Mutating a minibinder against a DUF192 domain-containing protein

Our target was a DUF192 domain-containing protein from Rhodobacterales.

Target sequence: MPAGLVADPQDPSGKFTTATEIKPIMDATKGSWIAVREFNGQDLLYVTHLWSWRCGLAAMAISINDEPMQNWPLPPCHMKYATPNAILEEDGLPYLTLRLGAVETVVIQVVFDDLTTDAVEFKRGDVLIP

Starting binder: GRKEIKKEIKELLDKFIRYLFFKVAGSFSEEDRKELDFLYERFFKLAFELVSKKDKKKLEKYKKKFIKAFNNGNHFYTSELIAYMYKAYKLVSK

Predicted structure:
């Protein structure tokens, strides 16, 4: 996880921009933090759900197949929008592409914007979607 | 029974979230669209079977807002879709 993170104010906006607002949804949907799909002979590893709540996150990191944890930079929170967590075309793609079958295990770690943390490990079969 | 329906509603929410991943990027197909339609339609049908009389109007509002967001053609607002389904889930699971 990146050094130098500073906690954000936790006054709820009603728009899911704080740890306080997003933790209940993220906790309730922990099994869906990622998905894996086989597509055009490749593995696509999606983090769309994590990006959907990024306005209440300070950081995220991923490890695939026990490789060292790698930070995955979050796209900006679009505070000017009615829905700041909107994922815009300019934010990039919320997935990684790997060779077919390569994803066997995944560890996700997040830092909420109150600097508390959470993590989860998945096996391929837990998150593979047809 | 109510416990089985609550479990199914949660499973439908989780599966909807996973299929919604594809709508934002890359691999979204007509079959995926049909699956999303089935999932949210079944979700709200079961939610209305569970909702109390006093909360029925609130659930109707959540569904209306969900449908409006889902049909506007903007796939980038995944958090709004998930939020209304989650609010509905919490409303009927209390």
């Amino acid at each position: 996880m990146p050094a130098g993170l500073v906690a954000d104010p936790q006054d709820p906006s009603g728009k899911f921009t704080t740890a306080t607002e997003i933790k209940p949804i993220m906790d309730a949907t922990k099994g869906s933090w990622i998905a894996v799909r086989e597509f055009n002979g490749q593995d696509l590893l999606y983090v769309t759900h994590l990006w959907s709540w990024r306005c209440g996150l300070a950081a995220m990191a991923i490890s695939i197949n026990d490789e060292p944890m790698q930070n995955w930079p979050l796209p900006p929170c679009h505070m000017k929008y009615a829905t700041p967590n909107a994922i815009l075309e300019e934010d990039g793609l919320p997935y990684l592409t790997l060779r077919l079958g390569a994803v066997e295990t995944v560890v996700i770690q997040v830092v909420f914007d109150d600097l508390t943390t959470d993590a989860v490990e998945f096996k391929r079969g837990d998150v593979l979607i047809p | 029974g109510r416990k089985e329906i609550k479990k199914e509603i949660k499973e439908l929410l989780d599966k909807f979230i996973r299929y919604l991943f594809f709508k934002v990027a890359g691999s979204f197909s007509e079959e995926d669209r049909k699956e999303l339609d089935f999932l949210y339609e079944r979700f709200f049908k079961l939610a209305f079977e569970l909702v109390s009389k006093k909360d029925k109007k609130k659930l109707e509002k959540y569904k209306k807002k969900f449908i409006k967001a889902f049909n506007n053609g903007n796939h980038f607002y995944t958090s709004e879709l998930i939020a209304y389904m989650y609010k509905a889930y919490k409303l009927v699971s209390k």

However plausible they look, the structures and binding effects here were computed, not measured.

Candidate 1. We began with F21S+S27Q+F76Q. In binder helix 1, F21 lay against the target's I34, A35, Y46, T48 and H49. In the loops, S27 hydrogen-bonded to target R37 and Y46, and F76 touched target I87 and L88. The mutant complex was predicted to be far tighter and became the working design. S21 touched only target Y46, Q76 kept L88, and the longer Q27 added L44 and Y95. Relief of crowding at position 21 may have helped, though no mutation was tested alone.

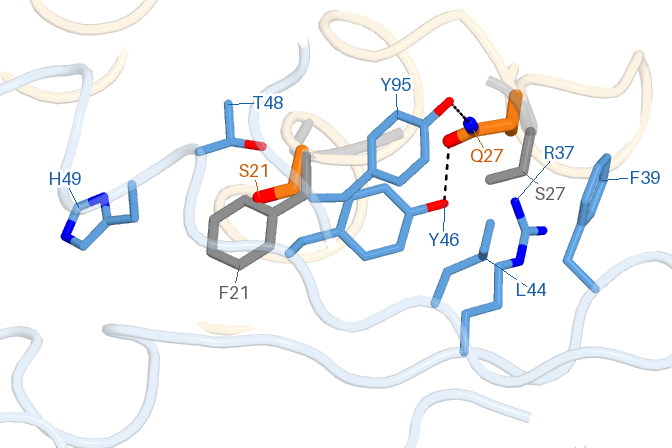
S27Q and F21S near target R37, Y46, H49 and Y95, with old side chains gray, new ones orange and target residues blue. In every panel, a dashed line is a polar contact in that particular model; some don't hold up in repeat predictions, and the text doesn't count them.

Candidate 2. In R18D+H75Y+S79Y, helix 1's R18 had hydrogen-bonded to target G31 and S32, loop residue H75 had grazed I87, and helix 4's S79 had touched S52 and W53. So, this variant versus the working design: predicted binding was about the same, and we kept what we had. D18 lost both hydrogen bonds and Y75 found no partner, while Y79 added target F16, T83 and N85. Gains and losses may have cancelled.

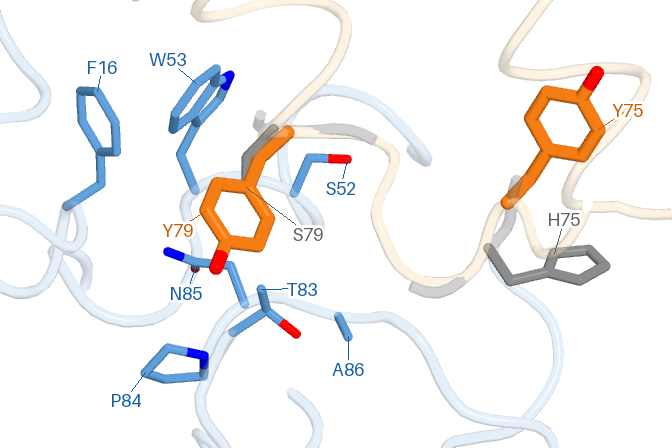
S79Y and H75Y with target F16, W53, T83 and N85.

Candidate 3. R42K+H75Y+K87V changed that same loop residue and two positions, in helices 2 and 4, without lasting target contact. With these mutations, the modelled complex stayed about as strong, and none was retained. The new side chains did not engage the target either, which probably explained the result.

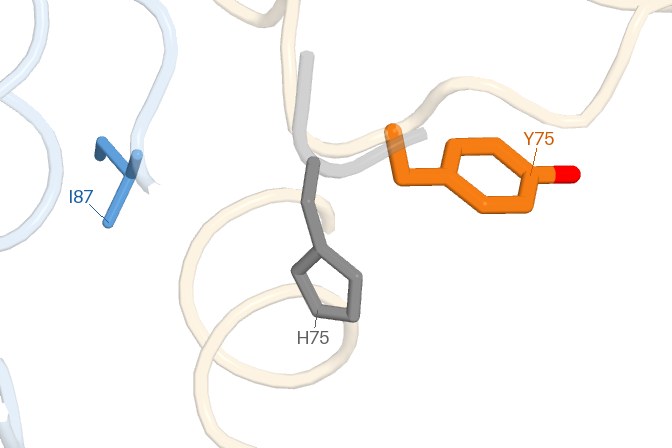
H75Y with target I87.

Candidate 4. Consider D14L+R18D+L20A, all in helix 1, where D14 had brushed target A28, T29 and S32, R18 had bonded to G31 and S32, and L20 had no regular partner. It tended to leave predicted binding alone and was set aside. L14 rested on target T29, and D18 held S32 and I129. Arginine at 18 again seemed dispensable.

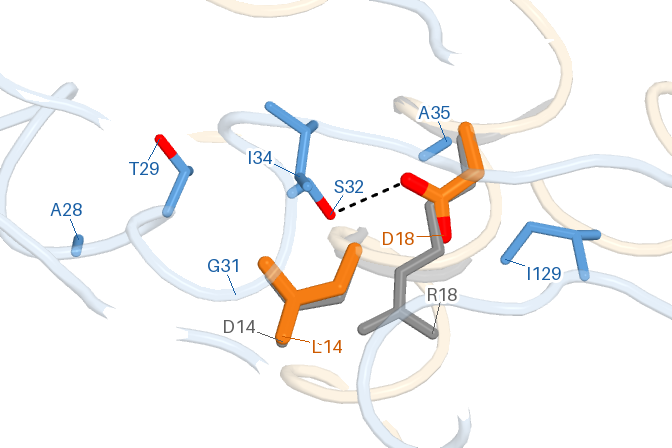
R18D and D14L with target T29, G31, S32 and I129.

Candidate 5. Next came F22W+A25K+D32Y. In helix 1, F22 had touched target R37, Y46 and I129, and A25 had met Y46 and Y95; helix 2's D32 had formed a salt bridge with target R37. This complex was predicted to be looser than the working design's. W22 kept the same partners, but K25 left the tyrosines for a salt bridge with target E89, and Y32 lost R37. The new charge pair apparently could not cover the losses.

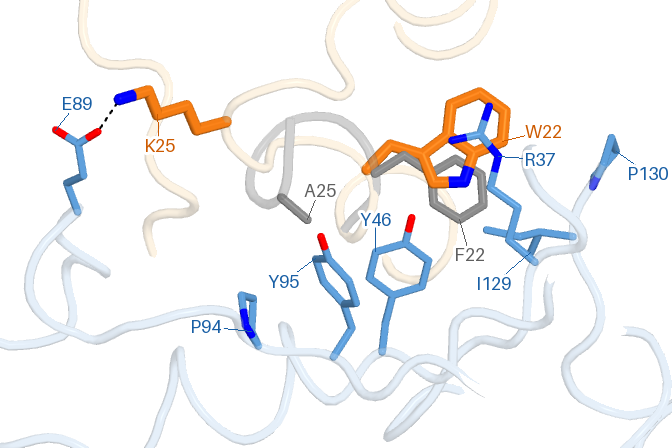
F22W and A25K with target R37, Y46, E89 and Y95.

Candidate 6. D14E+A25H+D32P altered the lightly engaged D14, the alanine against the target's tyrosines, and the aspartate paired with its R37. Set against the working design, the variant was expected to bind more weakly. E14 touched target S32, H25 moved to L88, E89, G92 and L93, and P32 made no bridge. Losing the tyrosine contacts, the charge pair or both could explain it.

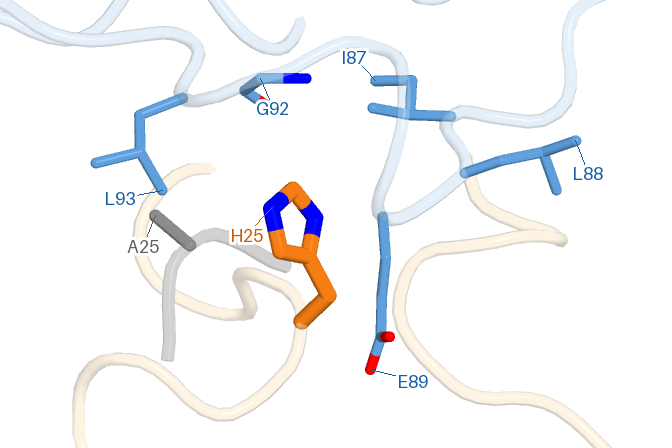
A25H with target L88, E89, G92 and L93, the old binder overlaid on the new pose.

Candidate 7. Before I17V+S79F+I82Q, helix 1's I17 and helix 4's I82 had shared target H49, while S79 and I82 had shared target W53. Owing to these mutations, the modelled complex weakened greatly. V17 lost target T29, F79 reached F16, T83 and N85, and Q82 hydrogen-bonded to H49, S52 and W53. Burying an amide means stripping away its water, so those bonds may have been a poor trade for hydrophobic packing.

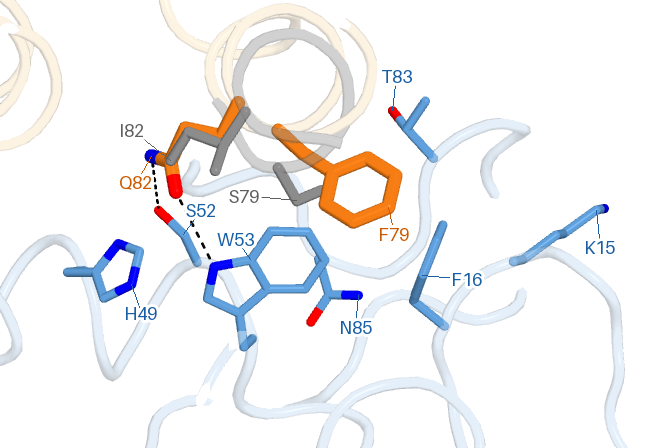
S79F and I82Q with target F16, H49, S52 and W53.

Candidate 8. Take R18N+A47V+S79M, where R18 had bonded to target G31 and S32, S79 had met S52 and W53, and helix 2's A47 sat outside the interface. Predicted binding hardly moved, so the working design stood. N18 kept only target I129, while M79 touched F16, W53 and N85. Both positions appeared to accept some variety.

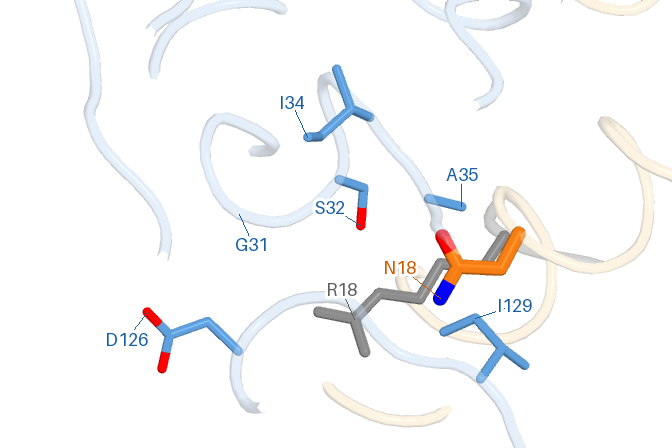
R18N with target G31, S32, A35 and I129.

Candidate 9. In K10H+Q27M+Y77R, helix 1's K10 had bonded to the target's A28 backbone, Q27 had bonded to R37, Y46 and Y95, and loop residue Y77 had no settled contact. The complex was predicted to be about as tight as the working design's, and we moved on without it. H10 preserved its bond; M27 lost the hydrogen bonds but still covered target F39, L44 and Y95. Packing may have sufficed there.

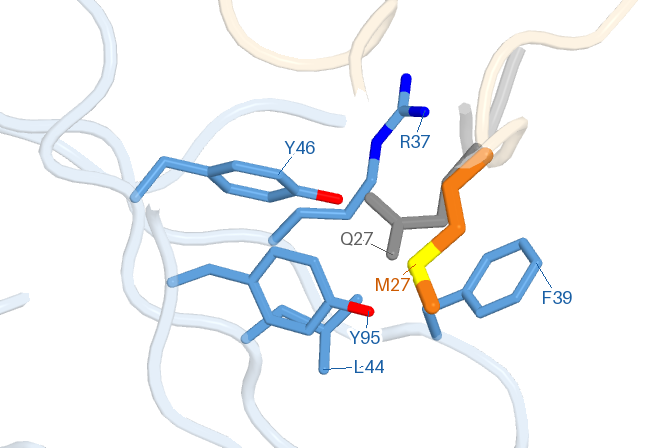
Q27M with target R37, F39, L44, Y46 and Y95.

Candidate 10. V24L+D32S+Y77F changed a helix 1 valine lying on target T48 and I87, the aspartate bridging to R37, and the unengaged loop tyrosine. So, variant versus working design: the variant bound more weakly in the prediction. L24 kept its partners and F77 gained target T83, but binder S32 scarcely reached target R37. The missing salt bridge was a plausible cause.

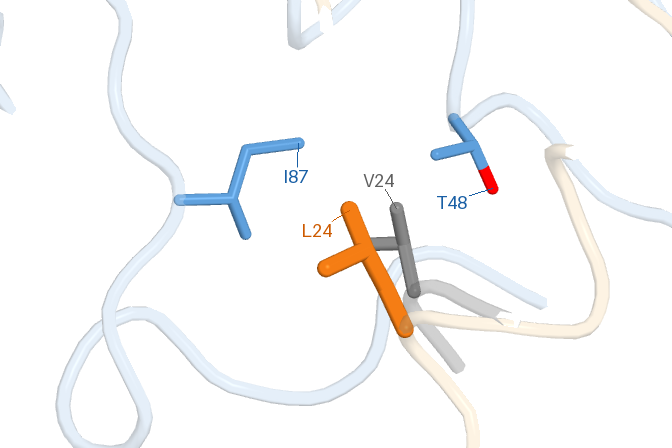
V24L with target T48 and I87.

Candidate 11. R18E+Y19F+F22Y replaced helix 1 residues that all leaned on target I129. With these mutations, the computed complex weakened sharply. The binder shifted: F19 disengaged, Y22 lost target R37, E18 kept only I129, and the unchanged K10 and I17 lost contacts too. Modest chemical changes here seemed able, together, to unseat the helix.

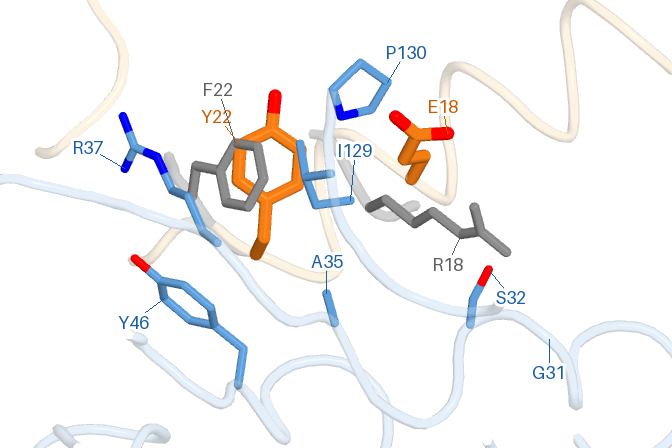
F22Y and R18E with target S32, R37, Y46 and I129.

Candidate 12. Consider D14E+S21F+H75L, which restored the original phenylalanine where serine had touched target Y46, and replaced two residues in only glancing contact. It worsened predicted binding greatly. F21 regained target I34, A35, T48 and H49, L75 met I87, and E14 made a backbone hydrogen bond with S32. Alongside candidate 1, this suggested that the ring fitted badly despite its many contacts, though its effect was not isolated.

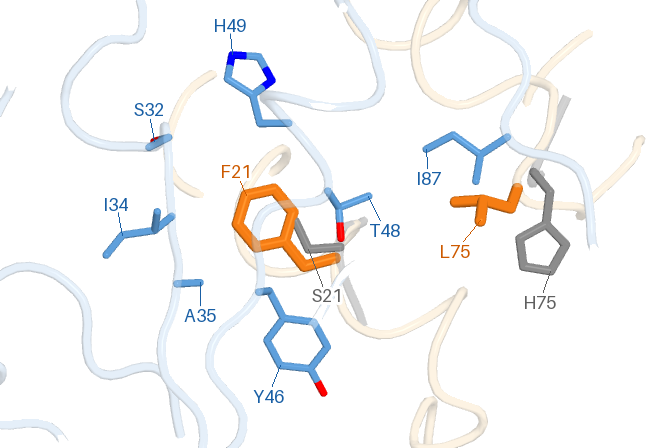
S21F and H75L with target I34, Y46, T48, H49 and I87.

Candidate 13. K10L+D14A+A25T changed the lysine bonded to target A28, the aspartate near S32, and the alanine against Y46 and Y95. The resulting complex was predicted to be looser than the working design's. L10 lost the hydrogen bond, A14 gained a backbone bond with target S32, and T25 added P94. The lost bond or a branched side chain crowding the tyrosines could have been responsible.

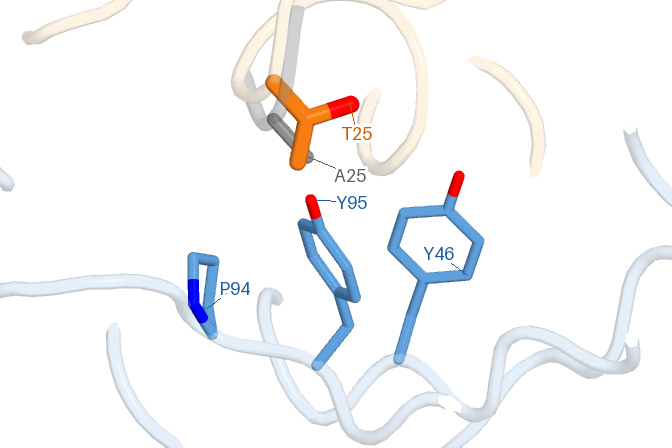
A25T with target Y46, P94 and Y95.

Candidate 14. In R18E+F22Y+S79I, the two helix 1 residues had shared target I129, and S79 had rested on S52 and W53. Compared with the working design, the variant was expected to bind more weakly. It docked differently, with E18 at target Q42 and T97, Y22 at L98 and R99, and I79 at Q70 and W72. Since candidate 11 also moved, R18E+F22Y may have disfavored the original placement.

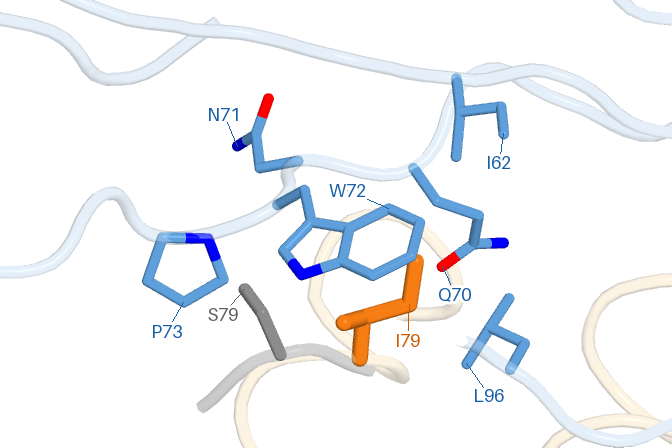
S79I with target Q70 and W72, the old binder overlaid on the new pose.

Candidate 15. Before K10M+T78F+I82N, K10 had bonded to target A28, while in helix 4, T78 had skimmed target S52 and I82 had pressed against H49 and W53. Owing to this set, the modelled complex weakened greatly. F78 found target T48, but M10 and N82 made only faint contact. As in candidate 7, a polar residue at 82 was a likely liability.

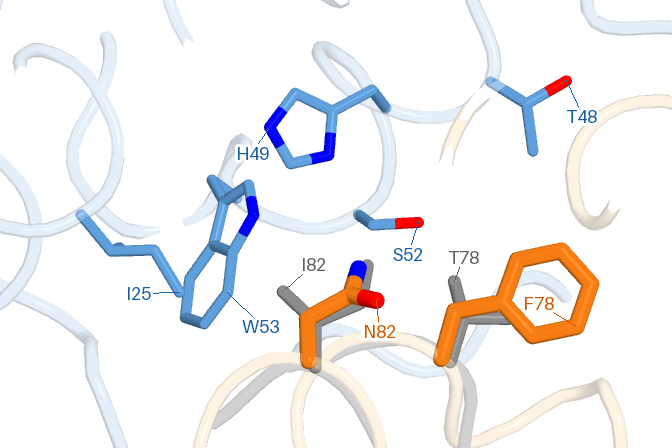
I82N and T78F with target I25, T48, H49 and W53.

Candidate 16. Now take R18S+F22H+A25K, at positions that had spanned the target from G31 and S32 through I129 to Y46 and Y95. It tended to worsen predicted binding. H22 hydrogen-bonded to target R37 and P130, and K25 paired with E89, but S18 nearly let go. The new polar bonds apparently did not replace the packing lost on target Y46 and I129.

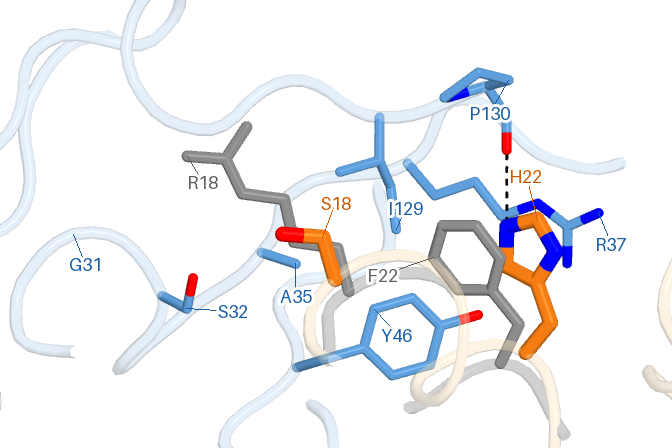
R18S and F22H with target S32, R37, I129 and P130.

Candidate 17. R18E+D32N+Y77F replaced the arginine bonded to target G31 and S32, the aspartate paired with R37, and the free loop tyrosine. This complex was predicted to be far looser than the working design's. E18 kept only target I129, neutral N32 hardly met R37, and F77 had no stable contact. Losing polar links at both sites may have compounded the cost.

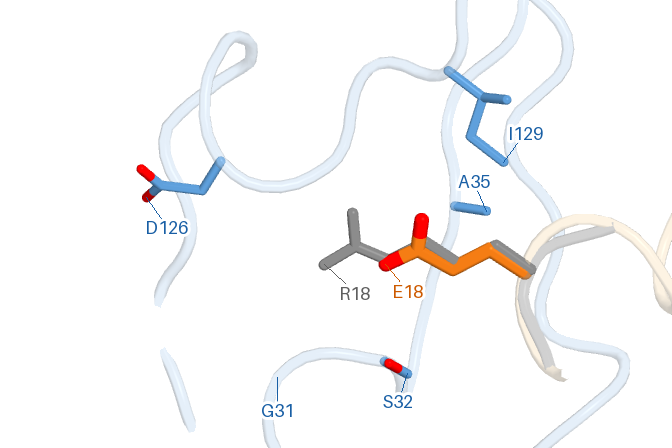
R18E with target G31, S32, D126 and I129.

Candidate 18. In D14L+F22M+E80D, D14 had grazed target A28, T29 and S32, F22 had lain on R37, Y46 and I129, and helix 4's E80 had just reached T83. So, this variant versus the working design: it was predicted to bind tighter, and we carried it forward. L14 settled on target T29 and S32, flexible M22 kept the ring's partners, and D80 hydrogen-bonded to T83. Binder R18 also gained target V127. Several small adjustments in fit may have added up.

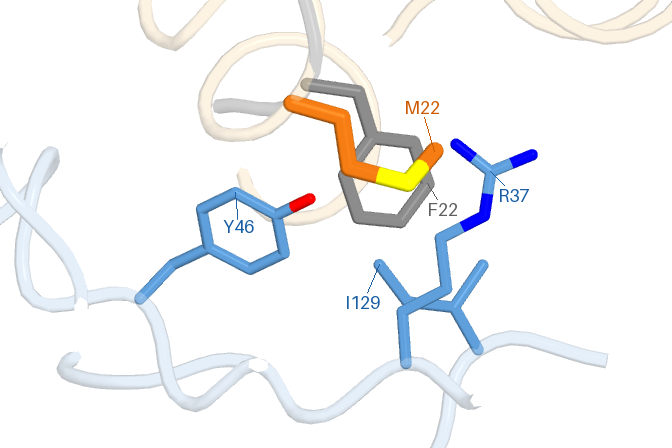
F22M with target R37, Y46 and I129.

Candidate 18 was the best design overall. It carried D14L+F21S+F22M+S27Q+F76Q+E80D and was predicted to bind far better than the start, with a confidently modelled interface.

Final binder: GRKEIKKEIKELLLKFIRYLSMKVAGQFSEEDRKELDFLYERFFKLAFELVSKKDKKKLEKYKKKFIKAFNNGNHQYTSDLIAYMYKAYKLVSK

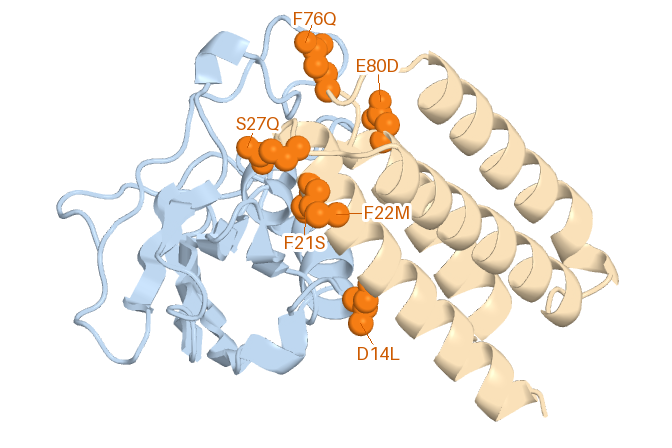
The whole final complex, with the target pale blue, the binder pale orange and side chains that differ from the start as orange spheres.

What, then, did this target want? Because mutations always came in groups, each preference was an inference. Along binder helix 1, the predictions favored aliphatic residues at 14 and 17 against target T29 and S32, a small serine at 21, methionine or phenylalanine at 22 against target R37, Y46 and I129, and alanine at 25 beside the target's tyrosines. They also favored a hydrogen-bond donor at 10, a long glutamine or methionine at 27 over target F39, and aspartate at 32 to pair with target R37. In helix 4, they favored isoleucine at 82 against target H49 and W53, and perhaps aspartate at 80 for target T83.

The predictions went against candidates that restored F21, enlarged A25, removed the charge at 32, made 82 polar, or put tryptophan, tyrosine or histidine at 22. Glutamate at 18 also appeared only in losing candidates, although aspartate was tolerated, so charge alone did not explain that. Overall, they favored keeping the hydrophobic packing and the salt bridge to target R37 over trading either for new contacts.